The starting design is a 63-residue minibinder with three helices, modelled against the Mth938-like domain-containing protein from Arenimonas. Its helices gather around a helix of the target, while the loop after binder helix 1 lies along a target strand. All structures and binding effects described here, however plausible, are computed rather than measured.

Target sequence: MQITQELPDFRYLCRGVSAGGVLVNERELRASFLLTPHELVEDWTLDTLTAADDAHWQRVLDLQPALFILGTGDVQAFPAPKQLAFFLQRGIGFETMNNAAAARTFNILAQEGRNVVAGFLIAQ

Starting binder sequence: MRELSEEEFESLLRERFEEVDRRAGFEPGGDGADDDEDFKAFAAAMRNSPAGWSFVQRLLAEQ

Here is the predicted structure of the unmutated complex.
Amino acid sequence: MQITQELPDFRYLCRGVSAGGVLVNERELRASFLLTPHELVEDWTLDTLTAADDAHWQRVLDLQPALFILGTGDVQAFPAPKQLAFFLQRGIGFETMNNAAAARTFNILAQEGRNVVAGFLIAQ
Amino acid sequence: MRELSEEEFESLLRERFEEVDRRAGFEPGGDGADDDEDFKAFAAAMRNSPAGWSFVQRLLAEQ
């Protein structure tokens, strides 16, 4: 008896990461963005973790994540305690990593049907 | 119910990490050393979040 796996209900996969951008499906995104399994948000104007303010984080909250994975560029940057507290006070997991790790983590979580939001910082 | 050692837990996660990466056609952009660092970041995130624990439970149920 063959077990047939149902197709995941998601639209986006990360296909690669370079210093200049992240390939999502067929498009290379060269500016910072937010991504869920079903939505792509391209107007997220944040270049570095230290520049983030509450308006940047509110854009993430609007996507209703259970877990926020932030790719901080070529190397992992670590959030300030206030930035961690912003998400943890709201019951949202918040993890940072480099962009390649974030893309690969997003792909796995998207296939499991989780409320994951990924952000990617792409320095100009 | 199965009890998994930490070593078995990480091995199952690594297999899934590599399988999903291959199916997505992900180009790692370098040598294999970066793969181990990327996996370690993924595994740490899974340990640190309720979403990560739920992923592990779902993975085990697919066995």
């Amino acid at each position: 008896m063959q077990i047939t796996q149902e197709l995941p209900d998601f639209r986006y996969l990360c296909r690669g990461v370079s210093a200049g951008g992240v390939l999502v499906n067929e498009r290379e995104l060269r500016a910072s963005f937010l991504l869920t399994p079903h939505e792509l948000v391209e107007d997220w104007t944040l270049d570095t973790l230290t520049a983030a303010d509450d308006a940047h984080w509110q854009r993430v909250l609007d996507l209703q994540p259970a877990l926020f994975i932030l790719g901080t560029g070529d190397v992992q940057a670590f959030p300030a305690p206030k930035q961690l507290a912003f998400f943890l006070q709201r019951g949202i997991g918040f993890e940072t990593m480099n962009n390649a790790a974030a893309a690969r983590t997003f792909n796995i979580l998207a296939q499991e049907g989780r409320n994951v939001v990924a952000g990617f910082l792409i320095a100009q | 119910m199965r009890e998994l050692s930490e070593e078995e837990f990480e091995s199952l996660l690594r297999e899934r990490f590599e399988e999903v990466d291959r199916r997505a056609g992900f180009e790692p952009g370098g040598d294999g050393a970066d793969d181990d660092e990327d996996f370690k970041a993924f595994a740490a995130a899974m340990r640190n979040s309720p979403a990560g624990w739920s992923f592990v439970q779902r993975l085990l149920a697919e066995q």

Binder F17, V20, F42 and F55 surround target I108, and binder D21, D35 and D38 form salt bridges with target R104. In the loop, binder F26 lies across target R15, G16, V17, A103 and R104. Every replacement is made in the binder, and each candidate is compared with the reference, the best design up to that point.

The first candidate carries A24→Q in helix 1, where alanine touches target L13 and hydrogen-bonds through its backbone to target R15. Relative to the reference, the replacement leaves the predicted association essentially unaltered, and it is not kept. Q24 still touches L13 but loses the hydrogen bond, while binder E27 gains a backbone bond to target V17. Gains and losses may roughly cancel.

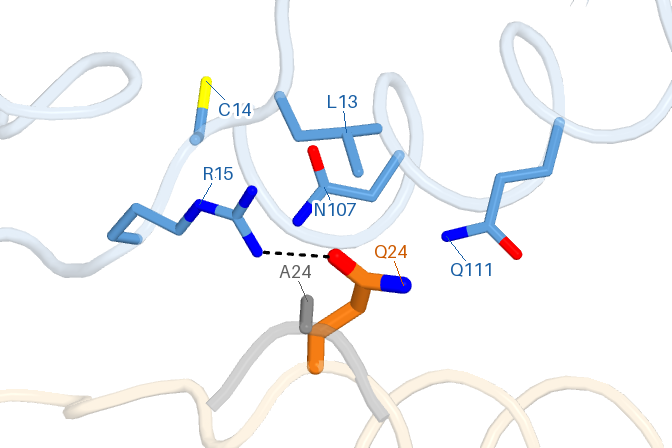
A24→Q near target L13, R15 and N107, with the old side chain in gray, the new one in orange and target residues in blue. Each close-up shows one of several predicted models, with close polar atoms joined by dashes; only those that persist from model to model count as bonds in the text.

F17→L/A24→V/D35→S changes that alanine together with F17, which rests on target R104 and I108, and D35, which pairs with R104. The variant's predicted affinity decreases. V24 preserves the alanine's contacts, but L17 no longer reaches I108 and S35 has no stable partner. Lost nonpolar cover and a lost charge pair are likely causes, though their effects cannot be separated.

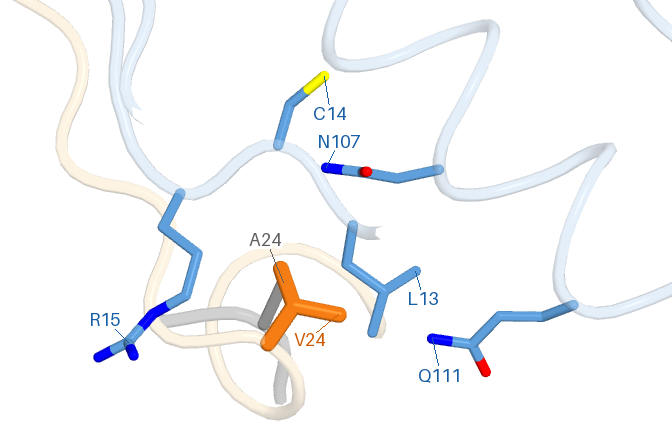
A24→V beside target L13, R15 and N107.

R16→N replaces a helix 1 arginine that only grazes target Q111 and E112. In predicted binding, the reference has a large advantage. N16 makes no lasting contact, and binder V20 and F26 lose part of their packing. The arginine's slight contacts do not explain so large an effect, although asparagine's poor fit to helices may contribute.

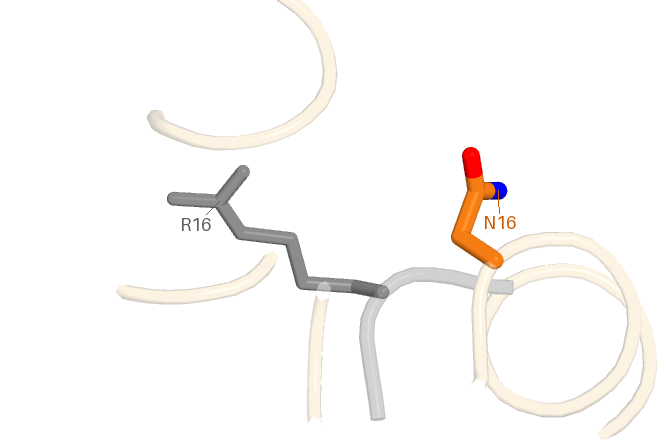
R16→N, with the old binder laid onto the new pose and no target residue close enough to be drawn.

F42→Y/N48→P/F55→P spans helices 2 and 3. F42 lies against target T105 and I108, N48 brushes target E95, and F55 covers target I108, L109 and E112. Relative to the reference, the modelled association weakens greatly, and no reliable binding arrangement emerges. Proline lacks the backbone NH used in helical hydrogen bonds, so the prolines may distort the fold, but a role for Y42 is not excluded.

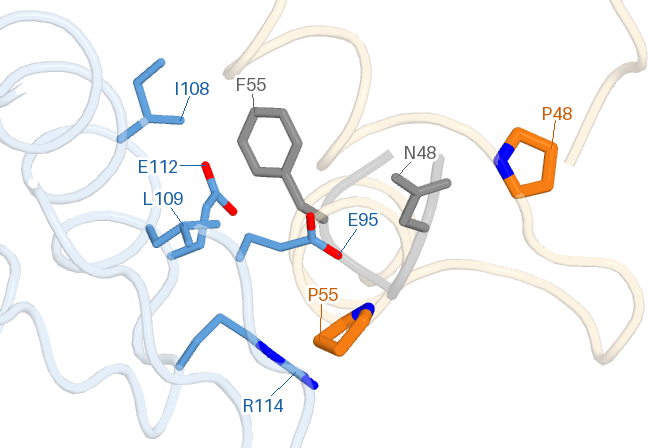
F55→P and N48→P near target E95, I108, L109 and E112, with the variant laid onto the earlier design's pose.

In D21→E/E27→W/A41→H, the original D21 pairs with target R104, E27 bonds backbone to backbone with target R15, and A41 lightly touches target M97 and A101. Predicted affinity falls sharply. E21 retains the salt bridge, and H41 packs against M97 and A101 and hydrogen-bonds to target Q76, but W27 loses the backbone bond. Disturbed loop pairing or crowding at position 41 may outweigh the added contacts.

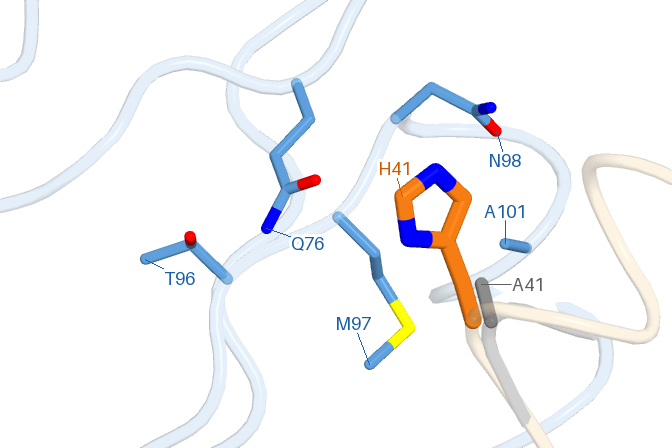
A41→H among target Q76, M97 and A101.

F55→Y adds a hydroxyl to the ring covering target I108, L109 and E112. Candidate and reference are about tied in predicted binding, so the reference stands. Y55 keeps I108 and E112 while losing L109, which suggests that either aromatic ring can serve here.

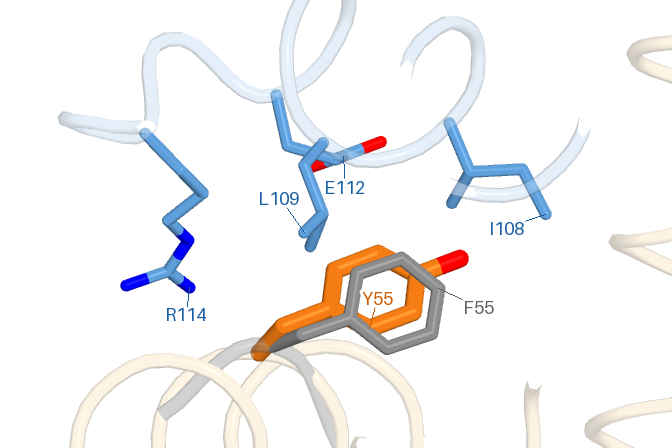
F55→Y beside target I108, L109, E112 and R114.

G30→S alters a loop glycine with no persistent target contact. The modelled association hardly changes, and the replacement is not adopted. Serine also stays clear of the target, consistent with a position that tolerates a small side chain.

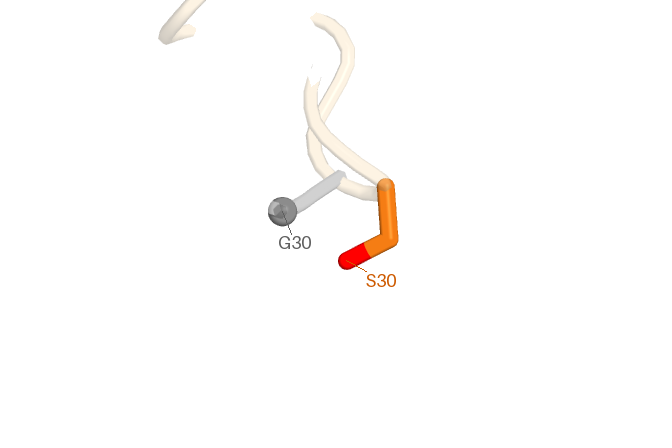
G30→S, with no target residue near enough to be drawn.

F26→A removes the loop's ring from its place across target R15, G16, V17, A103 and R104. The variant's predicted affinity drops. A26 holds none of these contacts, and neighboring binder E27 loses its backbone bond to R15. The ring probably both fills the space between the target's strand and helix and positions the loop for pairing.

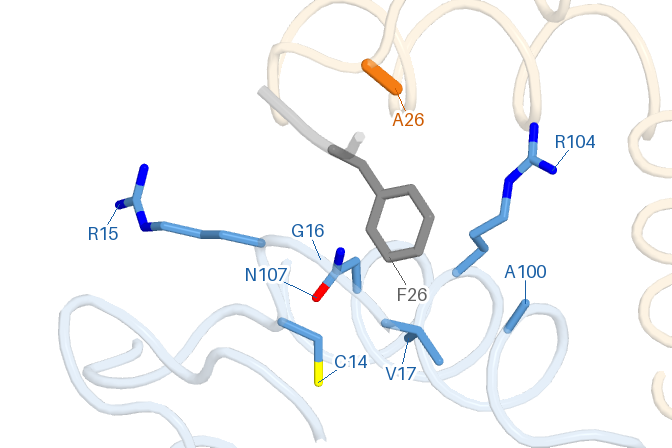
F26→A near target R15, G16, V17 and R104.

D38→W/A41→G/F42→K reworks helix 2. D38 sits against target A100 and A101 and pairs with target R104, A41 grazes target M97 and A101, and F42 covers target T105 and I108. Predicted binding strongly favors the reference, and the candidate cannot be placed with confidence. Each replacement is a plausible liability: tryptophan puts bulk in place of a charge partner, glycine destabilizes helices, and lysine brings charge to a largely nonpolar patch.

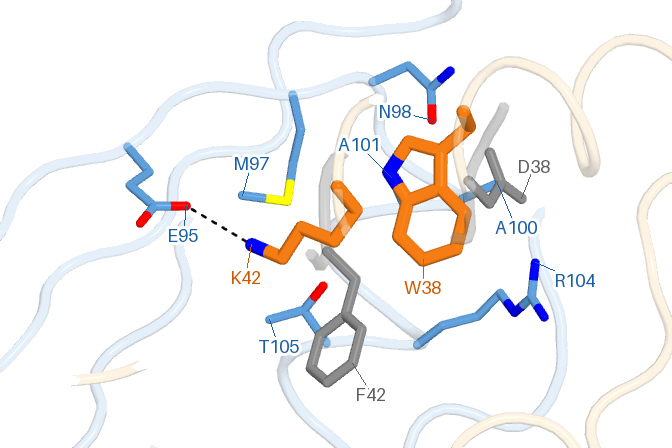
D38→W and F42→K near target A100, A101, R104 and T105.

E62→T replaces a helix 3 glutamate lying close to the like charge of target E112. The predicted association is about the same, and the reference is retained. T62 makes only marginal contact with E112. Repulsion so near the binder's end, probably screened by water, appears to cost little.

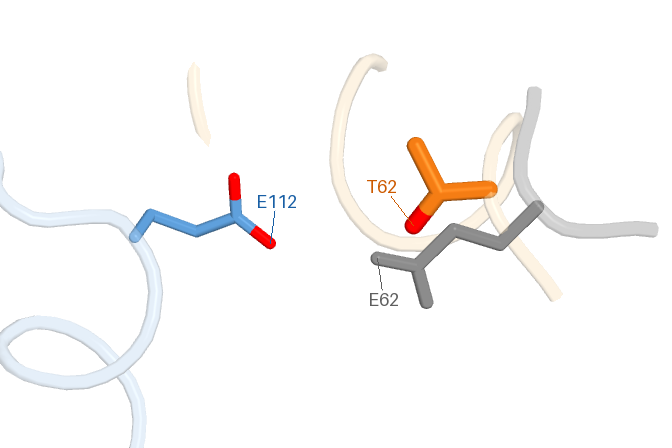
E62→T beside target E112.

A45→L enlarges a helix 2 side chain that touches only target E95. The variant's predicted affinity increases, and it becomes the reference. L45 reaches target L67 and M97 as well as E95, and later comparisons also show it against target I69. Leucine likely buries a hydrophobic strand surface that alanine is too short to cover, a gain that holds although binder M46 and F55 lose contact with target L109 in this model.

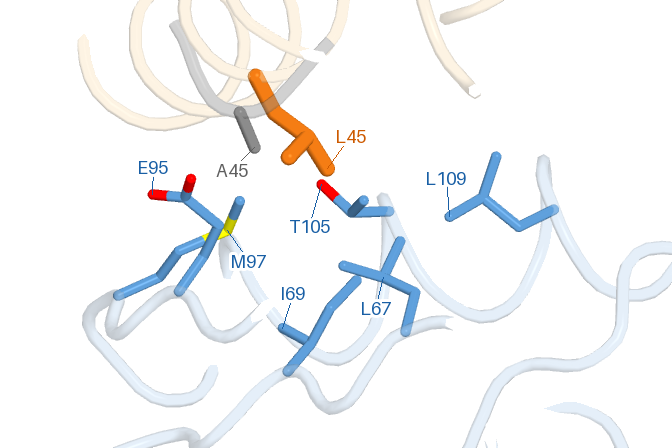
A45→L against target L67, I69, E95 and M97.

R23→T/A24→V/G32→L is built on the L45 design. R23 skims target Q111, A24 has its backbone bond to target R15, and loop residue G32 has no stable contact. This candidate has the advantage in predicted binding, and all three replacements are carried forward. T23 stays off the target, V24 packs against target R15 and N107, and L32 lies on target V17, S18 and A19. Binder E27 also gains a backbone bond to V17. Fuller coverage of the strand is a reasonable explanation, but no single replacement can be credited, and V24 has also appeared in a losing candidate.

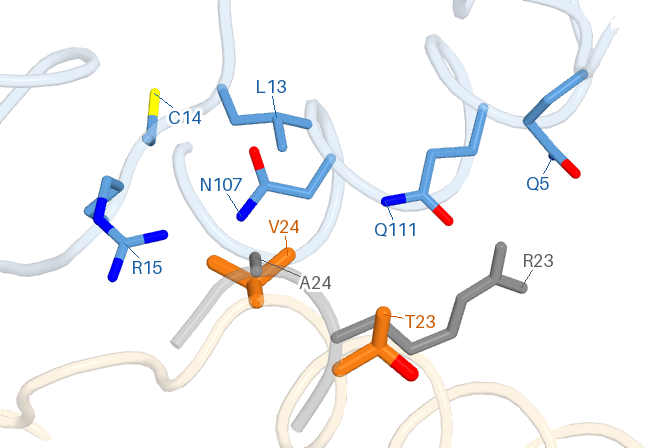
A24→V and R23→T near target R15, N107 and Q111.

L32→I/D38→R/F55→A changes the leucine on target V17, S18 and A19, the aspartate paired with target R104, and the ring now on target I108 and E112. Relative to the reference, the modelled association is much weaker. I32 and R38 have no stable contacts, A55 keeps only I108, and binder E27 and G29 lose their backbone bonds to V17. Arginine probably repels R104, while the other replacements may loosen the packing on either side.

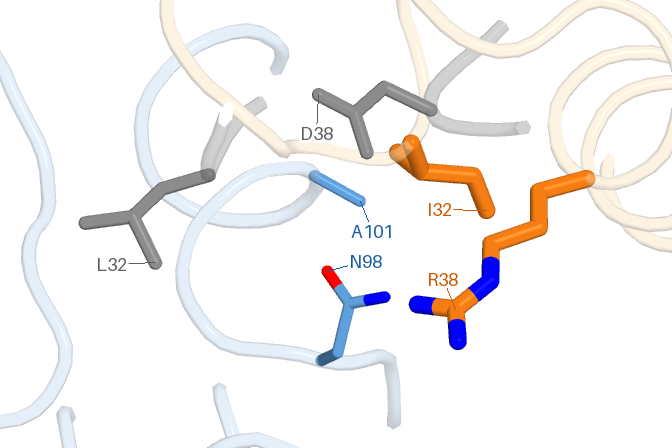
D38→R and L32→I with target N98 and A101, the old binder laid onto the new pose.

F17→N/D38→Y/L45→Y affects F17 on target R104 and I108, D38 at target A100, A101 and R104, and L45 on target L67, I69, E95 and M97. Predicted affinity decreases steeply, with no dependable pose from which to read contacts. Losing a nonpolar ring and a salt bridge while adding bulk at two sites may be more than the interface can accommodate.

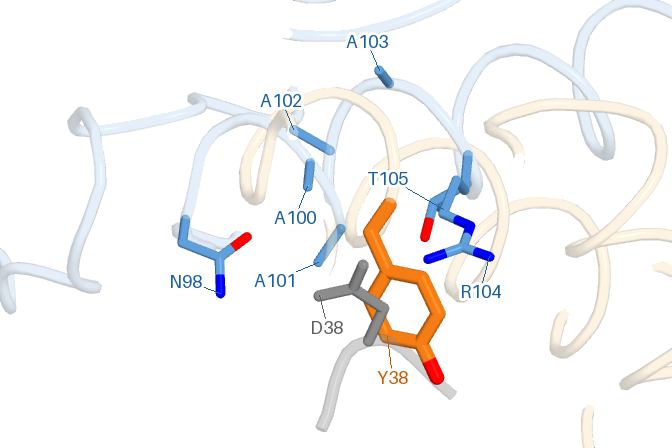
D38→Y near target A100, A101, R104 and T105, with the variant laid onto the earlier design's pose.

D38→Y alone replaces the aspartate that rests on target A100 and A101 and pairs with target R104. The reference leads by a wide margin in predicted binding. Y38 packs against target M97 and A101 and hydrogen-bonds to target T105, but its link to R104 is gone, as is the salt bridge from binder D35. This isolated change suggests that new packing cannot substitute for a compact acid here.

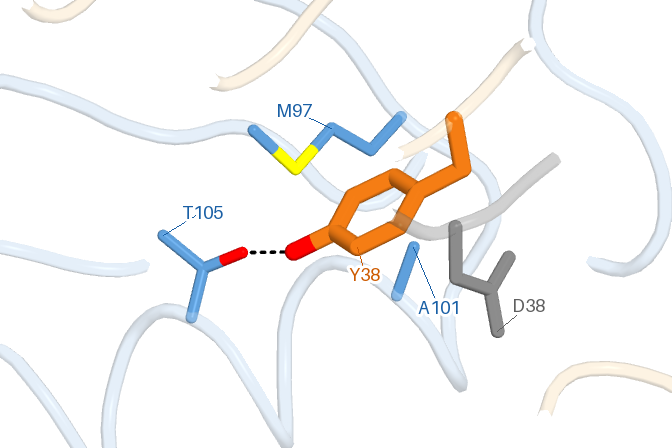
D38→Y with target M97, A101 and T105, the old binder laid onto the new pose.

D38→E/L45→M/F55→E changes the same aspartate, the leucine on the target's L67, I69, E95 and M97, and the ring over target I108 and E112. The predicted association weakens markedly. E38 keeps the salt bridge to target R104, and M45 trades L67 for target T105. E55 gives up I108 and puts negative charge beside E112, which loses its salt bridge with binder R58. That makes E55 the likeliest cause, although it is not tested alone.

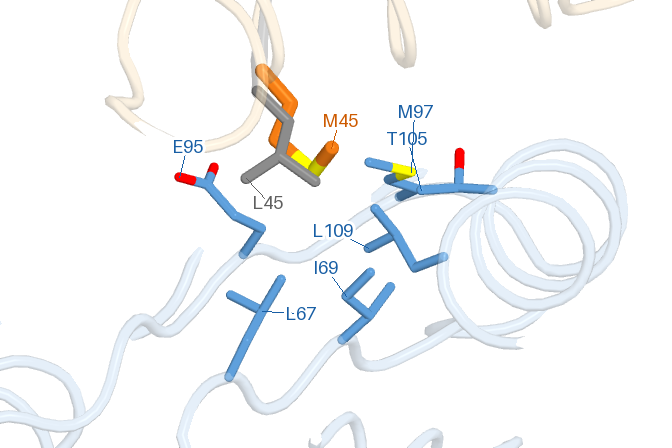
L45→M among target L67, I69, E95, M97 and T105.

N48→K replaces a helix 2 asparagine with no lasting target contact in the reference. The variant's predicted affinity is roughly maintained, and the replacement is not kept. K48 forms a salt bridge with target E95, but such a pair at the interface edge may barely repay the cost of displacing water and ordering the lysine.

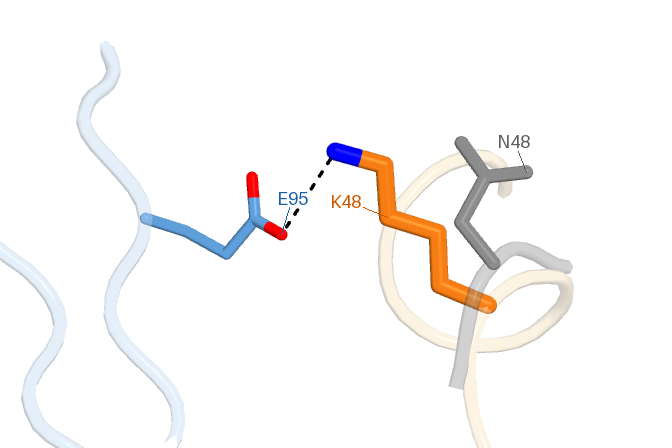
N48→K beside target E95.

R16→H/D21→Y/D35→Q replaces R16, which in the reference pairs with target E112, and D21 and D35, which pair with target R104. Predicted binding heavily favors the reference, and the candidate's placement is uncertain. None of the new side chains is normally fully charged, so the combined loss of charge pairing is a likely reason.

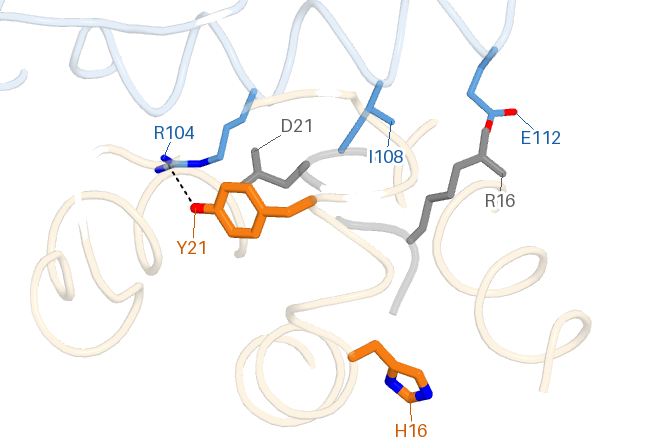
D21→Y and R16→H near target R104, I108 and E112.

The best design overall carries R23→T/A24→V/G32→L/A45→L. It is predicted to bind far better than the starting design, with a confidently modelled interface.

Final binder sequence: MRELSEEEFESLLRERFEEVDRTVGFEPGGDLADDDEDFKAFAALMRNSPAGWSFVQRLLAEQ

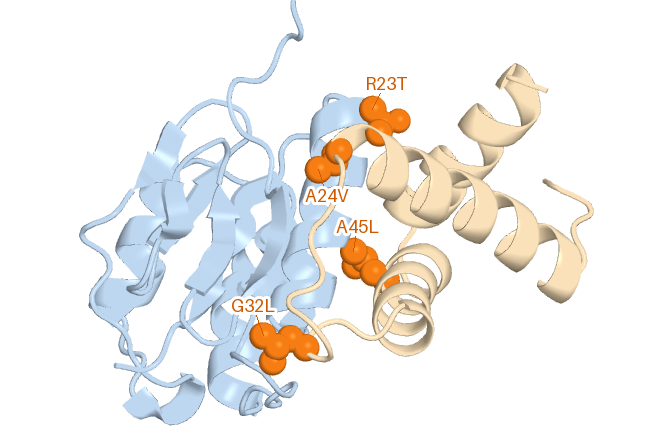
The whole final complex, with the target in pale blue, the binder in pale orange and side chains that differ from the start as orange spheres.

Against this target, the predictions favor acidic binder residues at 21, 35 and 38 around target R104, with the clearest evidence for aspartate at 38. They favor nonpolar cover of target I108 from binder F17, V20, F42 and an aromatic ring at 55, and leucine at 45 on the target's L67, I69 and M97 patch. Along the target strand from R15 to A19, the preferred arrangement is an aromatic anchor at binder 26, backbone pairing from 27 and 29, and aliphatic side chains at 24 and 32, the last two supported only together with T23. Binder R16 is worth retaining, and it and R58 both pair with target E112 in the final model.

The predictions argue against bulky or positive residues at binder 38, a small residue at 26 and asparagine at 16. Combined replacements also suggest avoiding helix prolines and charges at 42 or 55. The replacements tried singly at 30, 48 and 62 bring little predicted change, so an added salt bridge or a relieved repulsion at the edge appears to be worth less than covering the target's hydrophobic surface while keeping R104 paired.